The starting design is a 120-residue nanobody (VHH) that sits against a mostly helical face of its target, a DUF2249 domain-containing protein from Pseudomonadota.

Target sequence: MHTPGSDPAGHRAAPGGAGKRWTEADGIHIDVRGLPAPEPLVAILELVGSIRDATPVIAHLDRDPTMLYPELAELGWSAEPIDGAPGEVRLRLAPAS

Starting nanobody: QLQLVESGGGLVQPGGSLRLSCEASGFILSDFSSGWYRQAPGKQRELVAYIFPTGNAAYADSVKGRFTISRDNAKNTVYLQMNSLRPEDTAIYYCAKLGRSDSPPGYTYWGKGTPVTVSS

The two are predicted to dock like this:
């Protein structure tokens, strides 16, 4: 039925479909390529919003996510483009300060 | 505690309109991204529309131009205005809130859902 603590009005997270995630030395990677809009934005912001320390996020995307940047700024995070594979947009996301 | 309560679903003819409401309690809705998912029988749950703390909105391609998400911060409520409804919009619609720092990645709260049936 329910398992994590009390589940009063809400339910736990939707099953994975929010991209592929893994950790490397440079941060937590999230690959949202192939996901339909608006899932790439939601998945990235969900991950960023869950981080309590300064761990960077490395986002792998199909295109420049112009709507992401104001939302990141609202969370106090910034984005830096970095080199990715051909056809890939890759961003390093980190707390702005 | 935290609650999301959906309402406004029902039976409607193709081409009709419905307005779904989701009232939040136990937290300030505008501090979070929130929005709507739907699940039709035998299909995976899909993201329909989301509104971010900035007030910007994002939509699934299948609903762009027909659905509009909005938020009334004074009422702590998010709305989904659904126009030009089609039979393929038939689903249970769930209001959802993105998890925050006290949740694992991907953690989302949602309510019990409000059914929408689009049928002649």
């Amino acid at each position: 039925m329910h398992t994590p603590g009390s589940d009063p009005a809400g339910h736990r997270a939707a099953p994975g479909g929010a991209g592929k995630r893994w950790t490397e030395a440079d941060g937590i990677h999230i690959d949202v390529r192939g996901l339909p809009a608006p899932e790439p934005l939601v998945a990235i912001l969900e991950l960023v919003g869950s981080i309590r320390d300064a761990t960077p996020v490395i986002a792998h995307l199909d295109r420049d996510p112009t709507m992401l940047y104001p939302e990141l700024a609202e969370l106090g995070w910034s984005a830096e483009p970095i080199d990715g594979a051909p056809g890939e947009v890759r961003l390093r996301l980190a707390p702005a300060s | 505690q935290l609650q999301l309560v959906e309402s406004g679903g029902g039976l409607v003819q193709p081409g009709g309109s419905l307005r779904l409401s989701c009232e939040a309690s136990g937290f300030i809705l505008s501090d979070f991204s929130s929005g709507w998912y739907r699940q039709a029988p035998g299909k995976q749950r899909e993201l329909v529309a989301y509104i971010f703390p900035t007030g910007n909105a994002a939509y699934a391609d299948s609903v762009k131009g027909r659905f509009t998400i909005s938020r009334d911060n004074a009422k702590n409520t998010v709305y989904l205005q659904m126009n030009s409804l089609r039979p393929e919009d038939t689903a249970i619609y769930y209001c959802a809130k993105l998890g925050r720092s006290d949740s694992p990645p991907g953690y989302t709260y949602w309510g019990k859902g409000t059914p929408v049936t689009v049928s002649s």

Residues are numbered sequentially along each chain, not by an antibody scheme. All structures and effects on binding here are computed, and none has been checked by experiment.

In the binder's CDR2, Y50 rests on target V42, F52 lies against target L41, V42, L45 and E71, and A58 meets target P38, while T54 and N56 both hydrogen bond to target E71. In CDR3, L98 touches target V42 and E46, T108 hydrogen bonds to target E46, and S101 and P105 reach target R52 and L47 respectively. The binder's own L47, in the framework, covers target P38, E39 and V42, and its Y107 and W110 lie along the target's N-terminal stretch around R12.

Each round edits the reference, meaning the best design so far, and is compared with it. Edits carry forward only when the variant becomes the new reference.

Round 1 changes the binder's L to R at position 98 and Y to K at position 107. The leucine touches target V42 and E46, and the tyrosine target R12 and A13. The pair is predicted to be damaging, and the variant has no reliable placement on the target. Trading two packing side chains for charges may be more than this pose can absorb, but neither edit can be blamed alone.

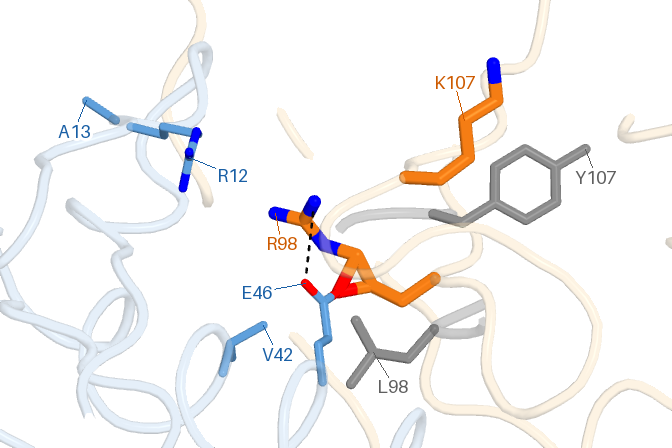
L to R at position 98 and Y to K at position 107, with old side chains gray, new ones orange, and target R12, A13, V42 and E46 blue. These views use one predicted model apiece and draw its polar contacts as dashes; the description keeps to bonds found in a majority of the models.

Round 2 makes two CDR1 edits, I to T at position 28 and S to D at position 33, where neither residue holds a steady contact. They are predicted to be tolerated, and the reference stays. The new residues also stay clear of the target, while binder F52 loses target V42 and binder W110 loses target A14 at no evident net cost.

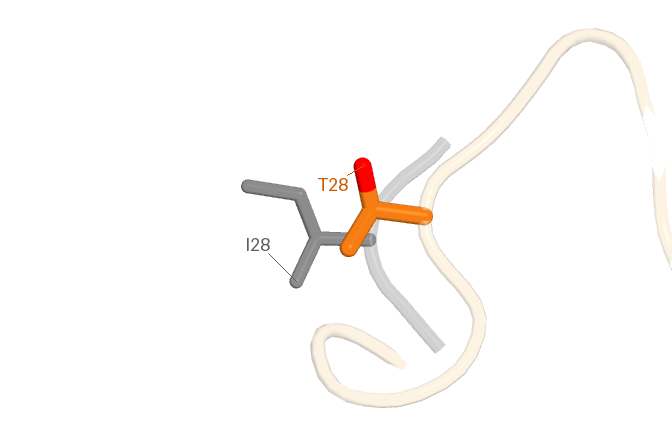
I to T at position 28, with no target residue near enough to draw.

Round 3 pairs I to T at position 28 with P to R at position 53. The isoleucine has no steady contact, and the CDR2 proline only grazes target E71 and E74. This variant comes out ahead in the prediction and becomes the reference. R53 now lies against target E74, T28 finds no partner, and binder W110 loses target A14. A long, positive side chain beside an acidic helix is the likely benefit, although the arginine is not tested alone.

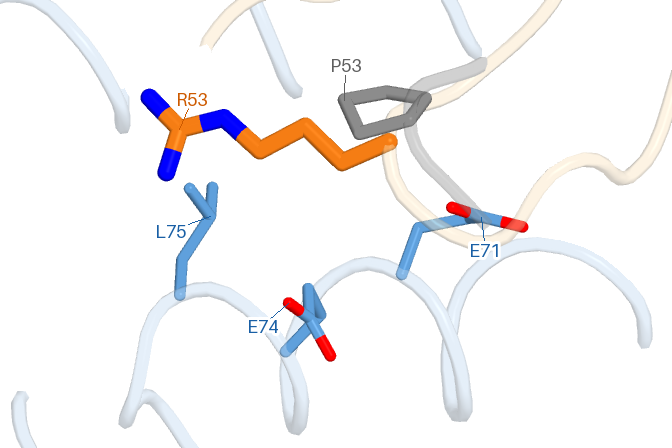
P to R at position 53, beside target E71, E74 and L75.

Round 4 tries F to Q at position 52 and Y to T at position 109. The phenylalanine sits on target L41, V42, L45 and E71, while the tyrosine has no lasting contact. The result is a large predicted loss, with no dependable pose. Polar glutamine is probably a poor cover for that hydrophobic patch, though the second edit may contribute.

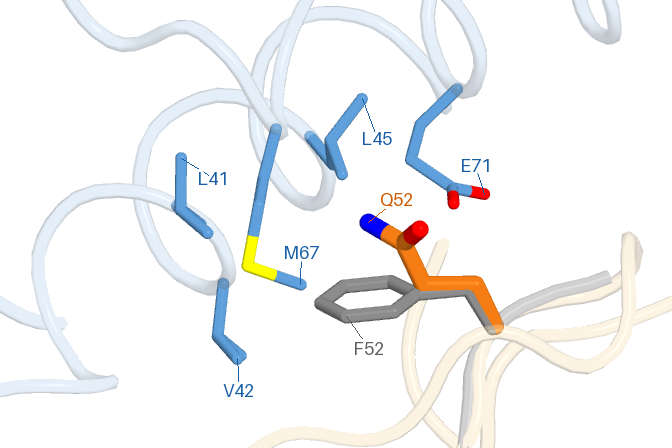
F to Q at position 52, laid onto the earlier pose, with target L41, V42, L45, M67 and E71.

Round 5 changes T to H at position 54 and Y to R at position 59. The threonine hydrogen bonds to target E71 and nestles against E71 and E74, and the tyrosine brushes target A37 and P38. Together the edits are expected to hurt badly, and the model cannot place the binder with confidence. A histidine ring may not fit where the small hydroxyl side chain does, but the two effects cannot be separated.

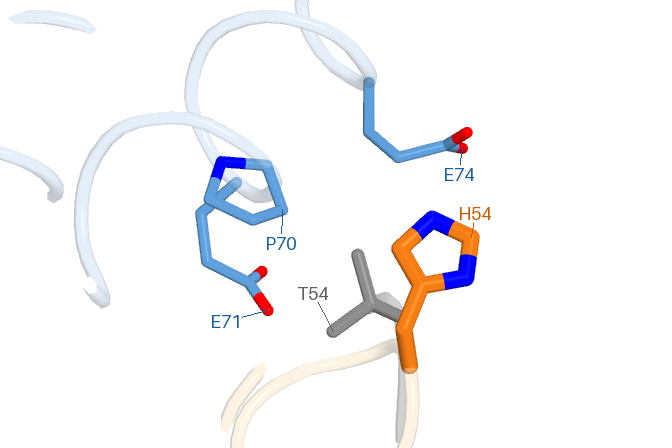
T to H at position 54, near target P70, E71 and E74.

Round 6 makes R to Y at position 53, which rests on target E74, and P to S at position 105, which skims target S50. The prediction is about level, so neither is kept. In a shifted pose, Y53 lies on target E74 and L75 and makes a backbone hydrogen bond to E71, while S105 has no steady contact. CDR3 gains contacts with target L45, G49 and R52, but binder N56 loses its bond to target E71, so the changes may cancel.

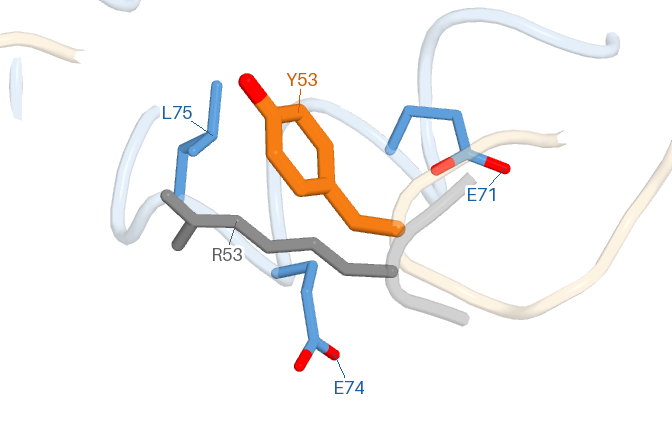
R to Y at position 53, with target E71, E74 and L75.

Round 7 tests S to D at position 33 alone, where the serine has no stable contact. It brings a predicted gain and joins the reference. The aspartate has no steady partner either, but the pose shifts: binder A58 reaches target M67, and binder S101 forms backbone hydrogen bonds with target G49 and R52. The effect appears indirect and dependent on background, since the same edit brings no gain in round 2, without binder R53.

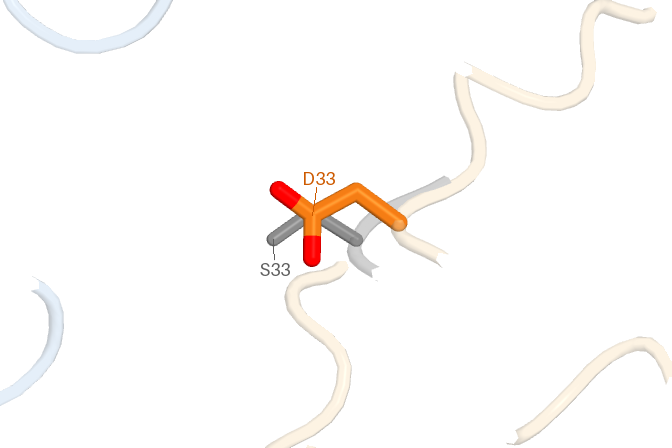
S to D at position 33, with no target residue within drawing distance.

Round 8 changes D to W at position 102, a CDR3 residue that lightly touches target G49 and R52. The edit is predicted to be tolerated and is not kept. The pose moves, the tryptophan finds no lasting contact, and binder S101 loses its bond to target R52. A large ring presumably adds little without a surface to settle on.

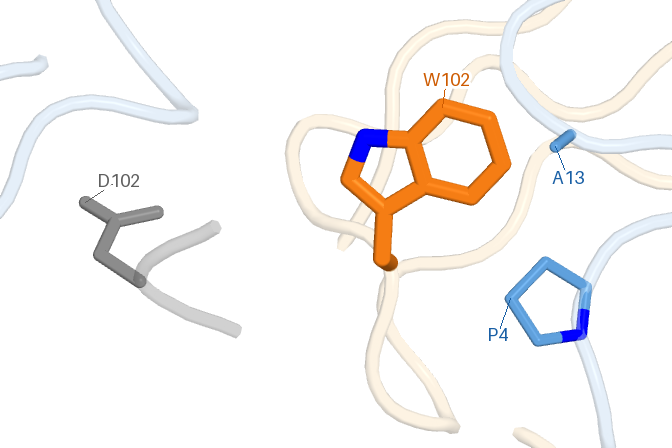
D to W at position 102, with the old binder laid onto the new pose and target P4 and A13 drawn.

Round 9 tries Y to R at position 107, where the tyrosine now only grazes target R12. Predicted binding is about unchanged, and the reference stands. The arginine makes no steady contact. As the pose shifts, binder L98 gains target P15 and binder S101 loses both backbone bonds, which suggests those bonds are dispensable.

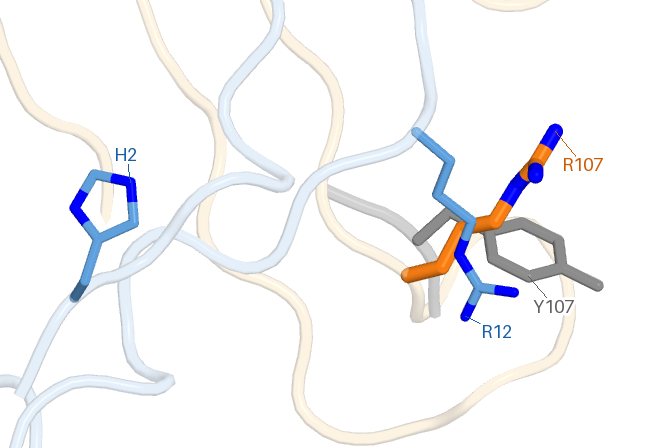
Y to R at position 107, with target H2 and R12.

Round 10 changes F to N at position 52, where the ring lies on target L41, L45 and E71. The variant comes out far behind in the prediction and has no trustworthy pose. This single edit isolates the position: a short, polar amide probably cannot shield the two leucines from water as the ring does.

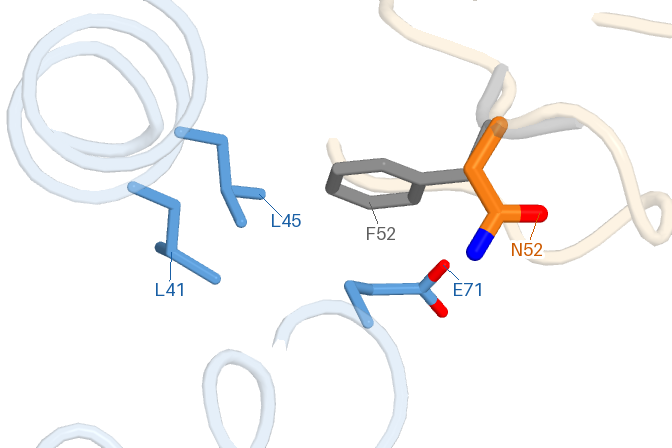
F to N at position 52, laid onto the earlier pose, with target L41, L45 and E71.

Round 11 makes F to S at position 52, replacing the same ring against target L41, L45 and E71. This is predicted to be severely damaging, and no clear placement emerges. Serine is small and polar, and would likely leave a gap over the leucines.

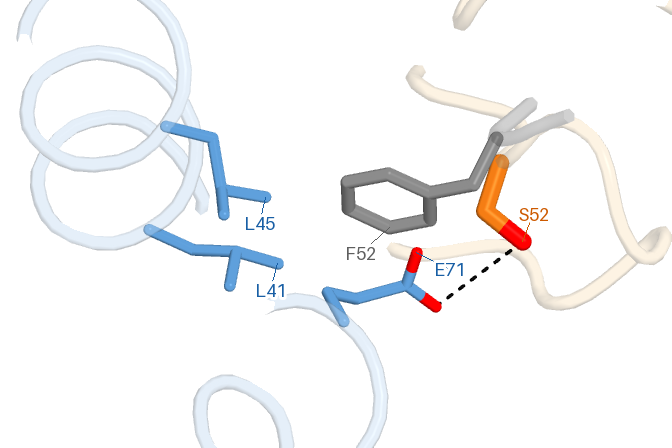
F to S at position 52, facing target L41, L45 and E71.

Round 12 combines N to R at position 56 with Y to E at position 107. The asparagine hydrogen bonds to target E71, and the tyrosine brushes target R12. The outcome is a predicted loss. R56 forms a salt bridge with target E71 and touches P70, while E107 has no steady partner. However, the binder loses R53's salt bridge to target E74, T54's packing against target E71 and S101's bond to target G49. The new salt bridge may not repay the disturbance to its neighbours, though either edit could be responsible.

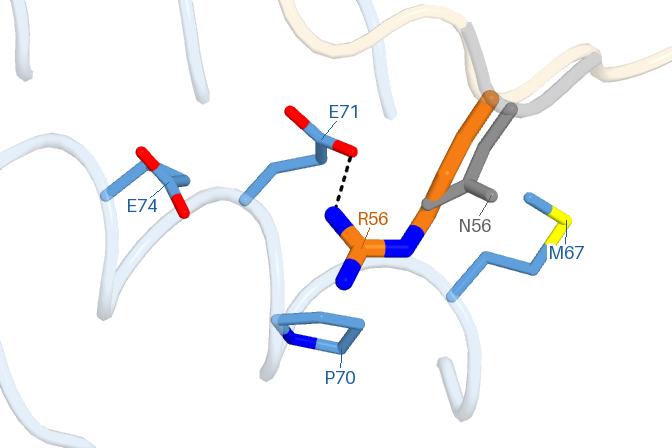
N to R at position 56, with target M67, P70, E71 and E74.

Round 13 changes Y to D at position 50, whose ring covers target V42. The edit is expected to hurt greatly, and the binder no longer has a convincing pose. Aspartate removes the aromatic surface and would put a negative charge by a valine flanked by target E39 and E46, both plausible penalties.

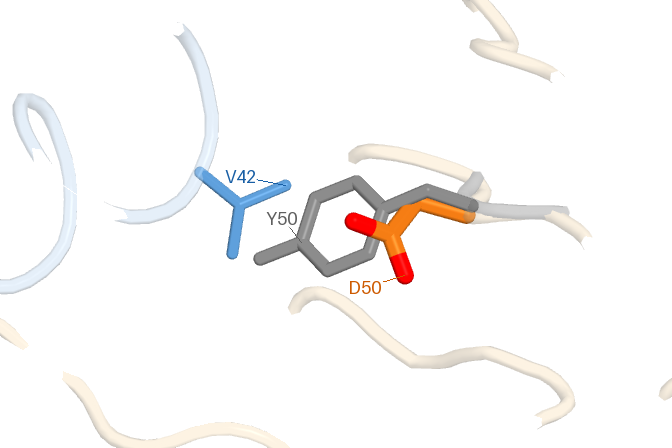
Y to D at position 50, laid onto the earlier pose, with target V42.

Round 14 makes F to N at position 52 and R to N at position 53. The phenylalanine contacts target L41, L45 and E71, and the arginine forms a salt bridge with target E74. A large predicted loss follows, with the placement uncertain. Round 10 shows that the first edit suffices for such a loss, so the cost of the second is unknown.

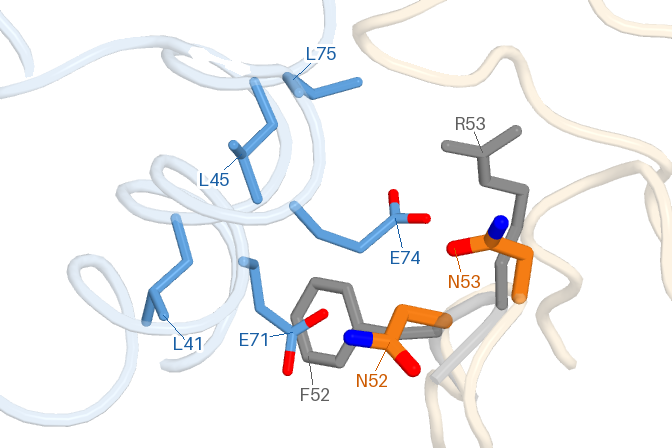
F to N at position 52 and R to N at position 53, laid onto the earlier pose, with target L41, L45, E71, E74 and L75.

Round 15 tries Y to W at position 107, in glancing contact with target R12. The swap is neutral in the prediction and is not carried forward. Tryptophan only skims target R12 and E46, so its extra surface apparently goes unused.

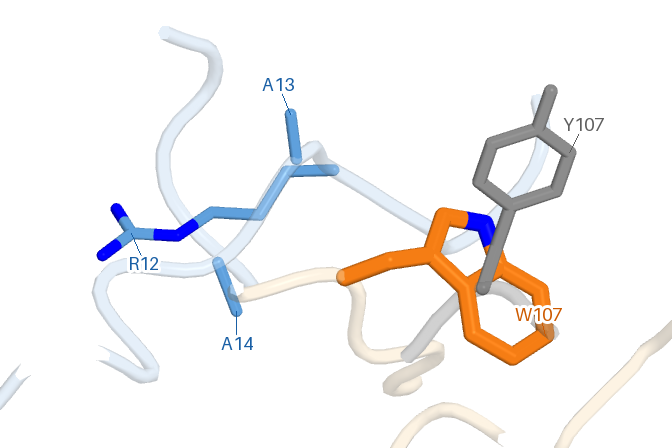
Y to W at position 107, with the old binder laid onto the new pose and target R12, A13 and A14 drawn.

Round 16 changes Y to E at position 109, which just reaches target H11. It is predicted to be tolerated, leaving the reference as it is. The glutamate has no steady contact, the pose shifts, and binder S101 loses its bond to target G49. This tyrosine seems to contribute little to the interface.

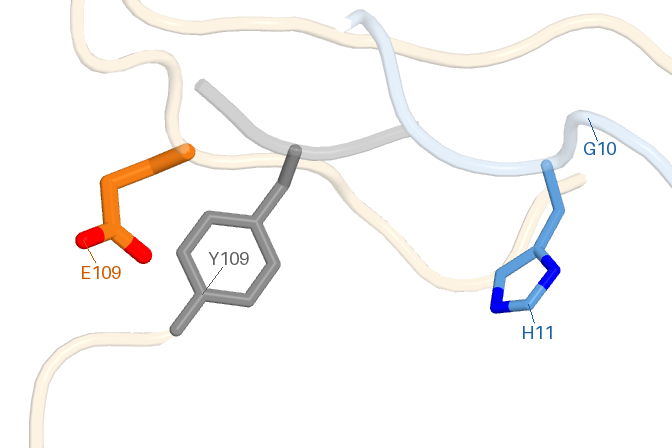
Y to E at position 109, near target G10 and H11.

Round 17 pairs F to R at position 52 with Y to N at position 109. The phenylalanine lies on target L41, L45 and E71, and the tyrosine grazes target H11. The pair falls far behind in the prediction, without a reliable pose. Since position 109 tolerates glutamate, position 52 is the likelier cause: even with target E71 nearby, a positive charge seems no substitute for hydrophobic packing.

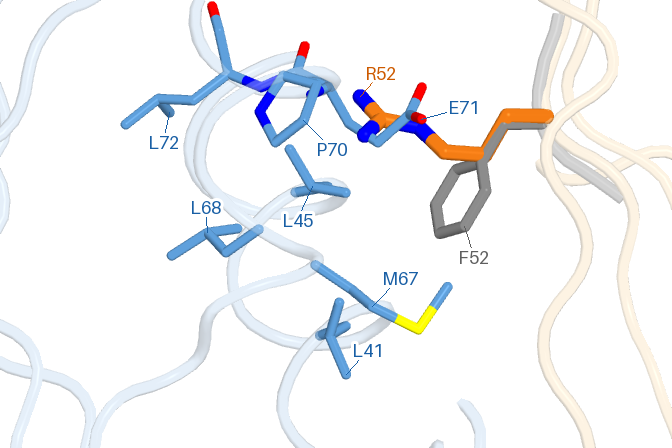
F to R at position 52, laid onto the earlier pose, with target residues including L41, L45, M67 and E71.

Round 18 changes L to I at position 29 and L to R at position 98. Neither leucine has a steady target contact in the current reference. The combination is predicted to be advantageous, and both edits are kept. R98 forms a salt bridge with target E46, while I29 has no steady partner. Binder P105 gains target S50, and binder S101 loses its bond to target G49. The salt bridge is the probable benefit, though it is not isolated. Unlike in round 1, the leucine at 98 has no steady packing to give up.

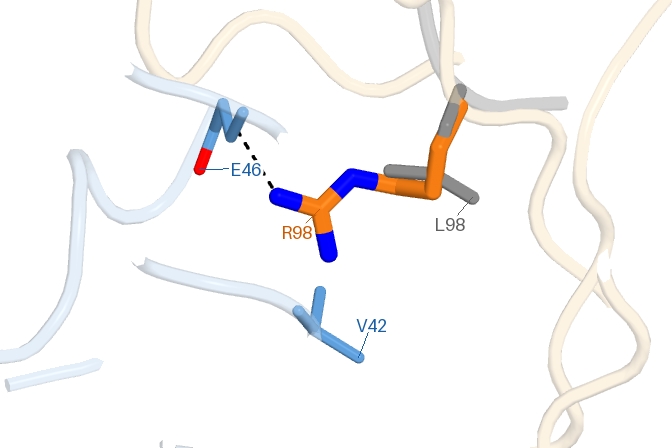
L to R at position 98, with target V42 and E46.

Round 19 makes Y to K at position 107, where the tyrosine now rests against target R12. The variant comes out ahead in the prediction and becomes the reference. The lysine has no steady contact, so contacts do not explain the gain. Both edits from round 1 are now present, which shows how much their predicted effect depends on the rest of the binder.

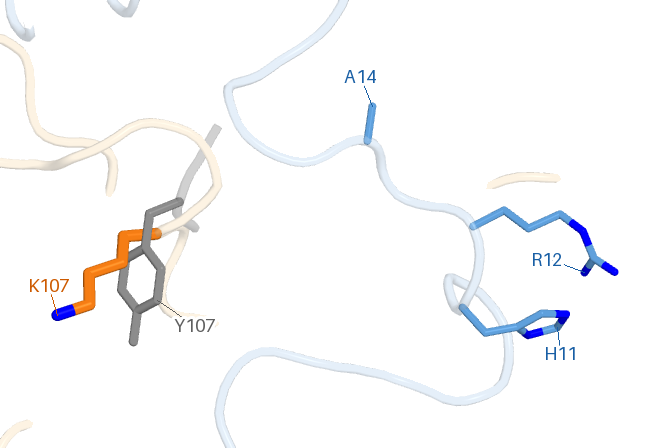
Y to K at position 107, with target H11, R12 and A14.

The round 19 design is the best overall, carrying T28, I29, D33, R53, R98 and K107. It comes out far ahead of the start in the prediction, and its interface is modelled with moderate confidence.

Final nanobody: QLQLVESGGGLVQPGGSLRLSCEASGFTISDFDSGWYRQAPGKQRELVAYIFRTGNAAYADSVKGRFTISRDNAKNTVYLQMNSLRPEDTAIYYCAKRGRSDSPPGKTYWGKGTPVTVSS

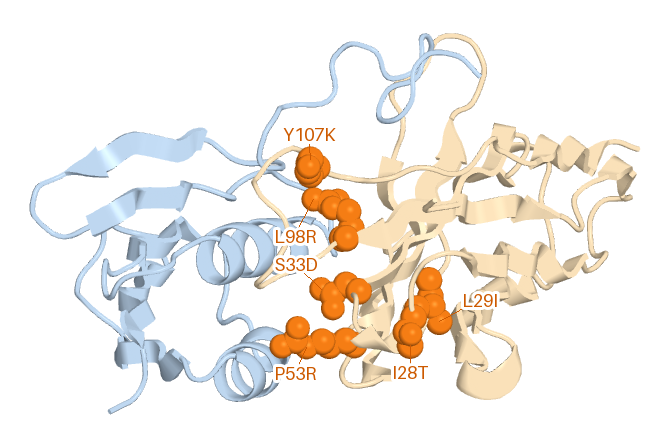
The final complex, with the target pale blue, the binder pale orange, and side chains that differ from the start as orange spheres.

Against this target, the predictions favor an aromatic centre with positive charges around it. Binder F52 covers target L41 and L45 and binder Y50 covers target V42, with binder L47 and A58 extending the packing to target P38. Compact polar side chains at binder 54 and 56 hydrogen bond to target E71. Arginines meet the target's glutamates in the final model: binder R53 pairs with E74, R98 with E46, and the unedited R100 with E71. Binder positions 102, 107 and 109 are more forgiving, and larger rings at 102 or 107 bring no predicted gain. Binder D33 and K107 are favored without steady contacts, so they may not transfer to another background. The predictions argue against polar or charged replacements for F52, against an acid at position 50 and, less certainly, against bulkier side chains at 54 and 56 that could crowd the bonds to target E71.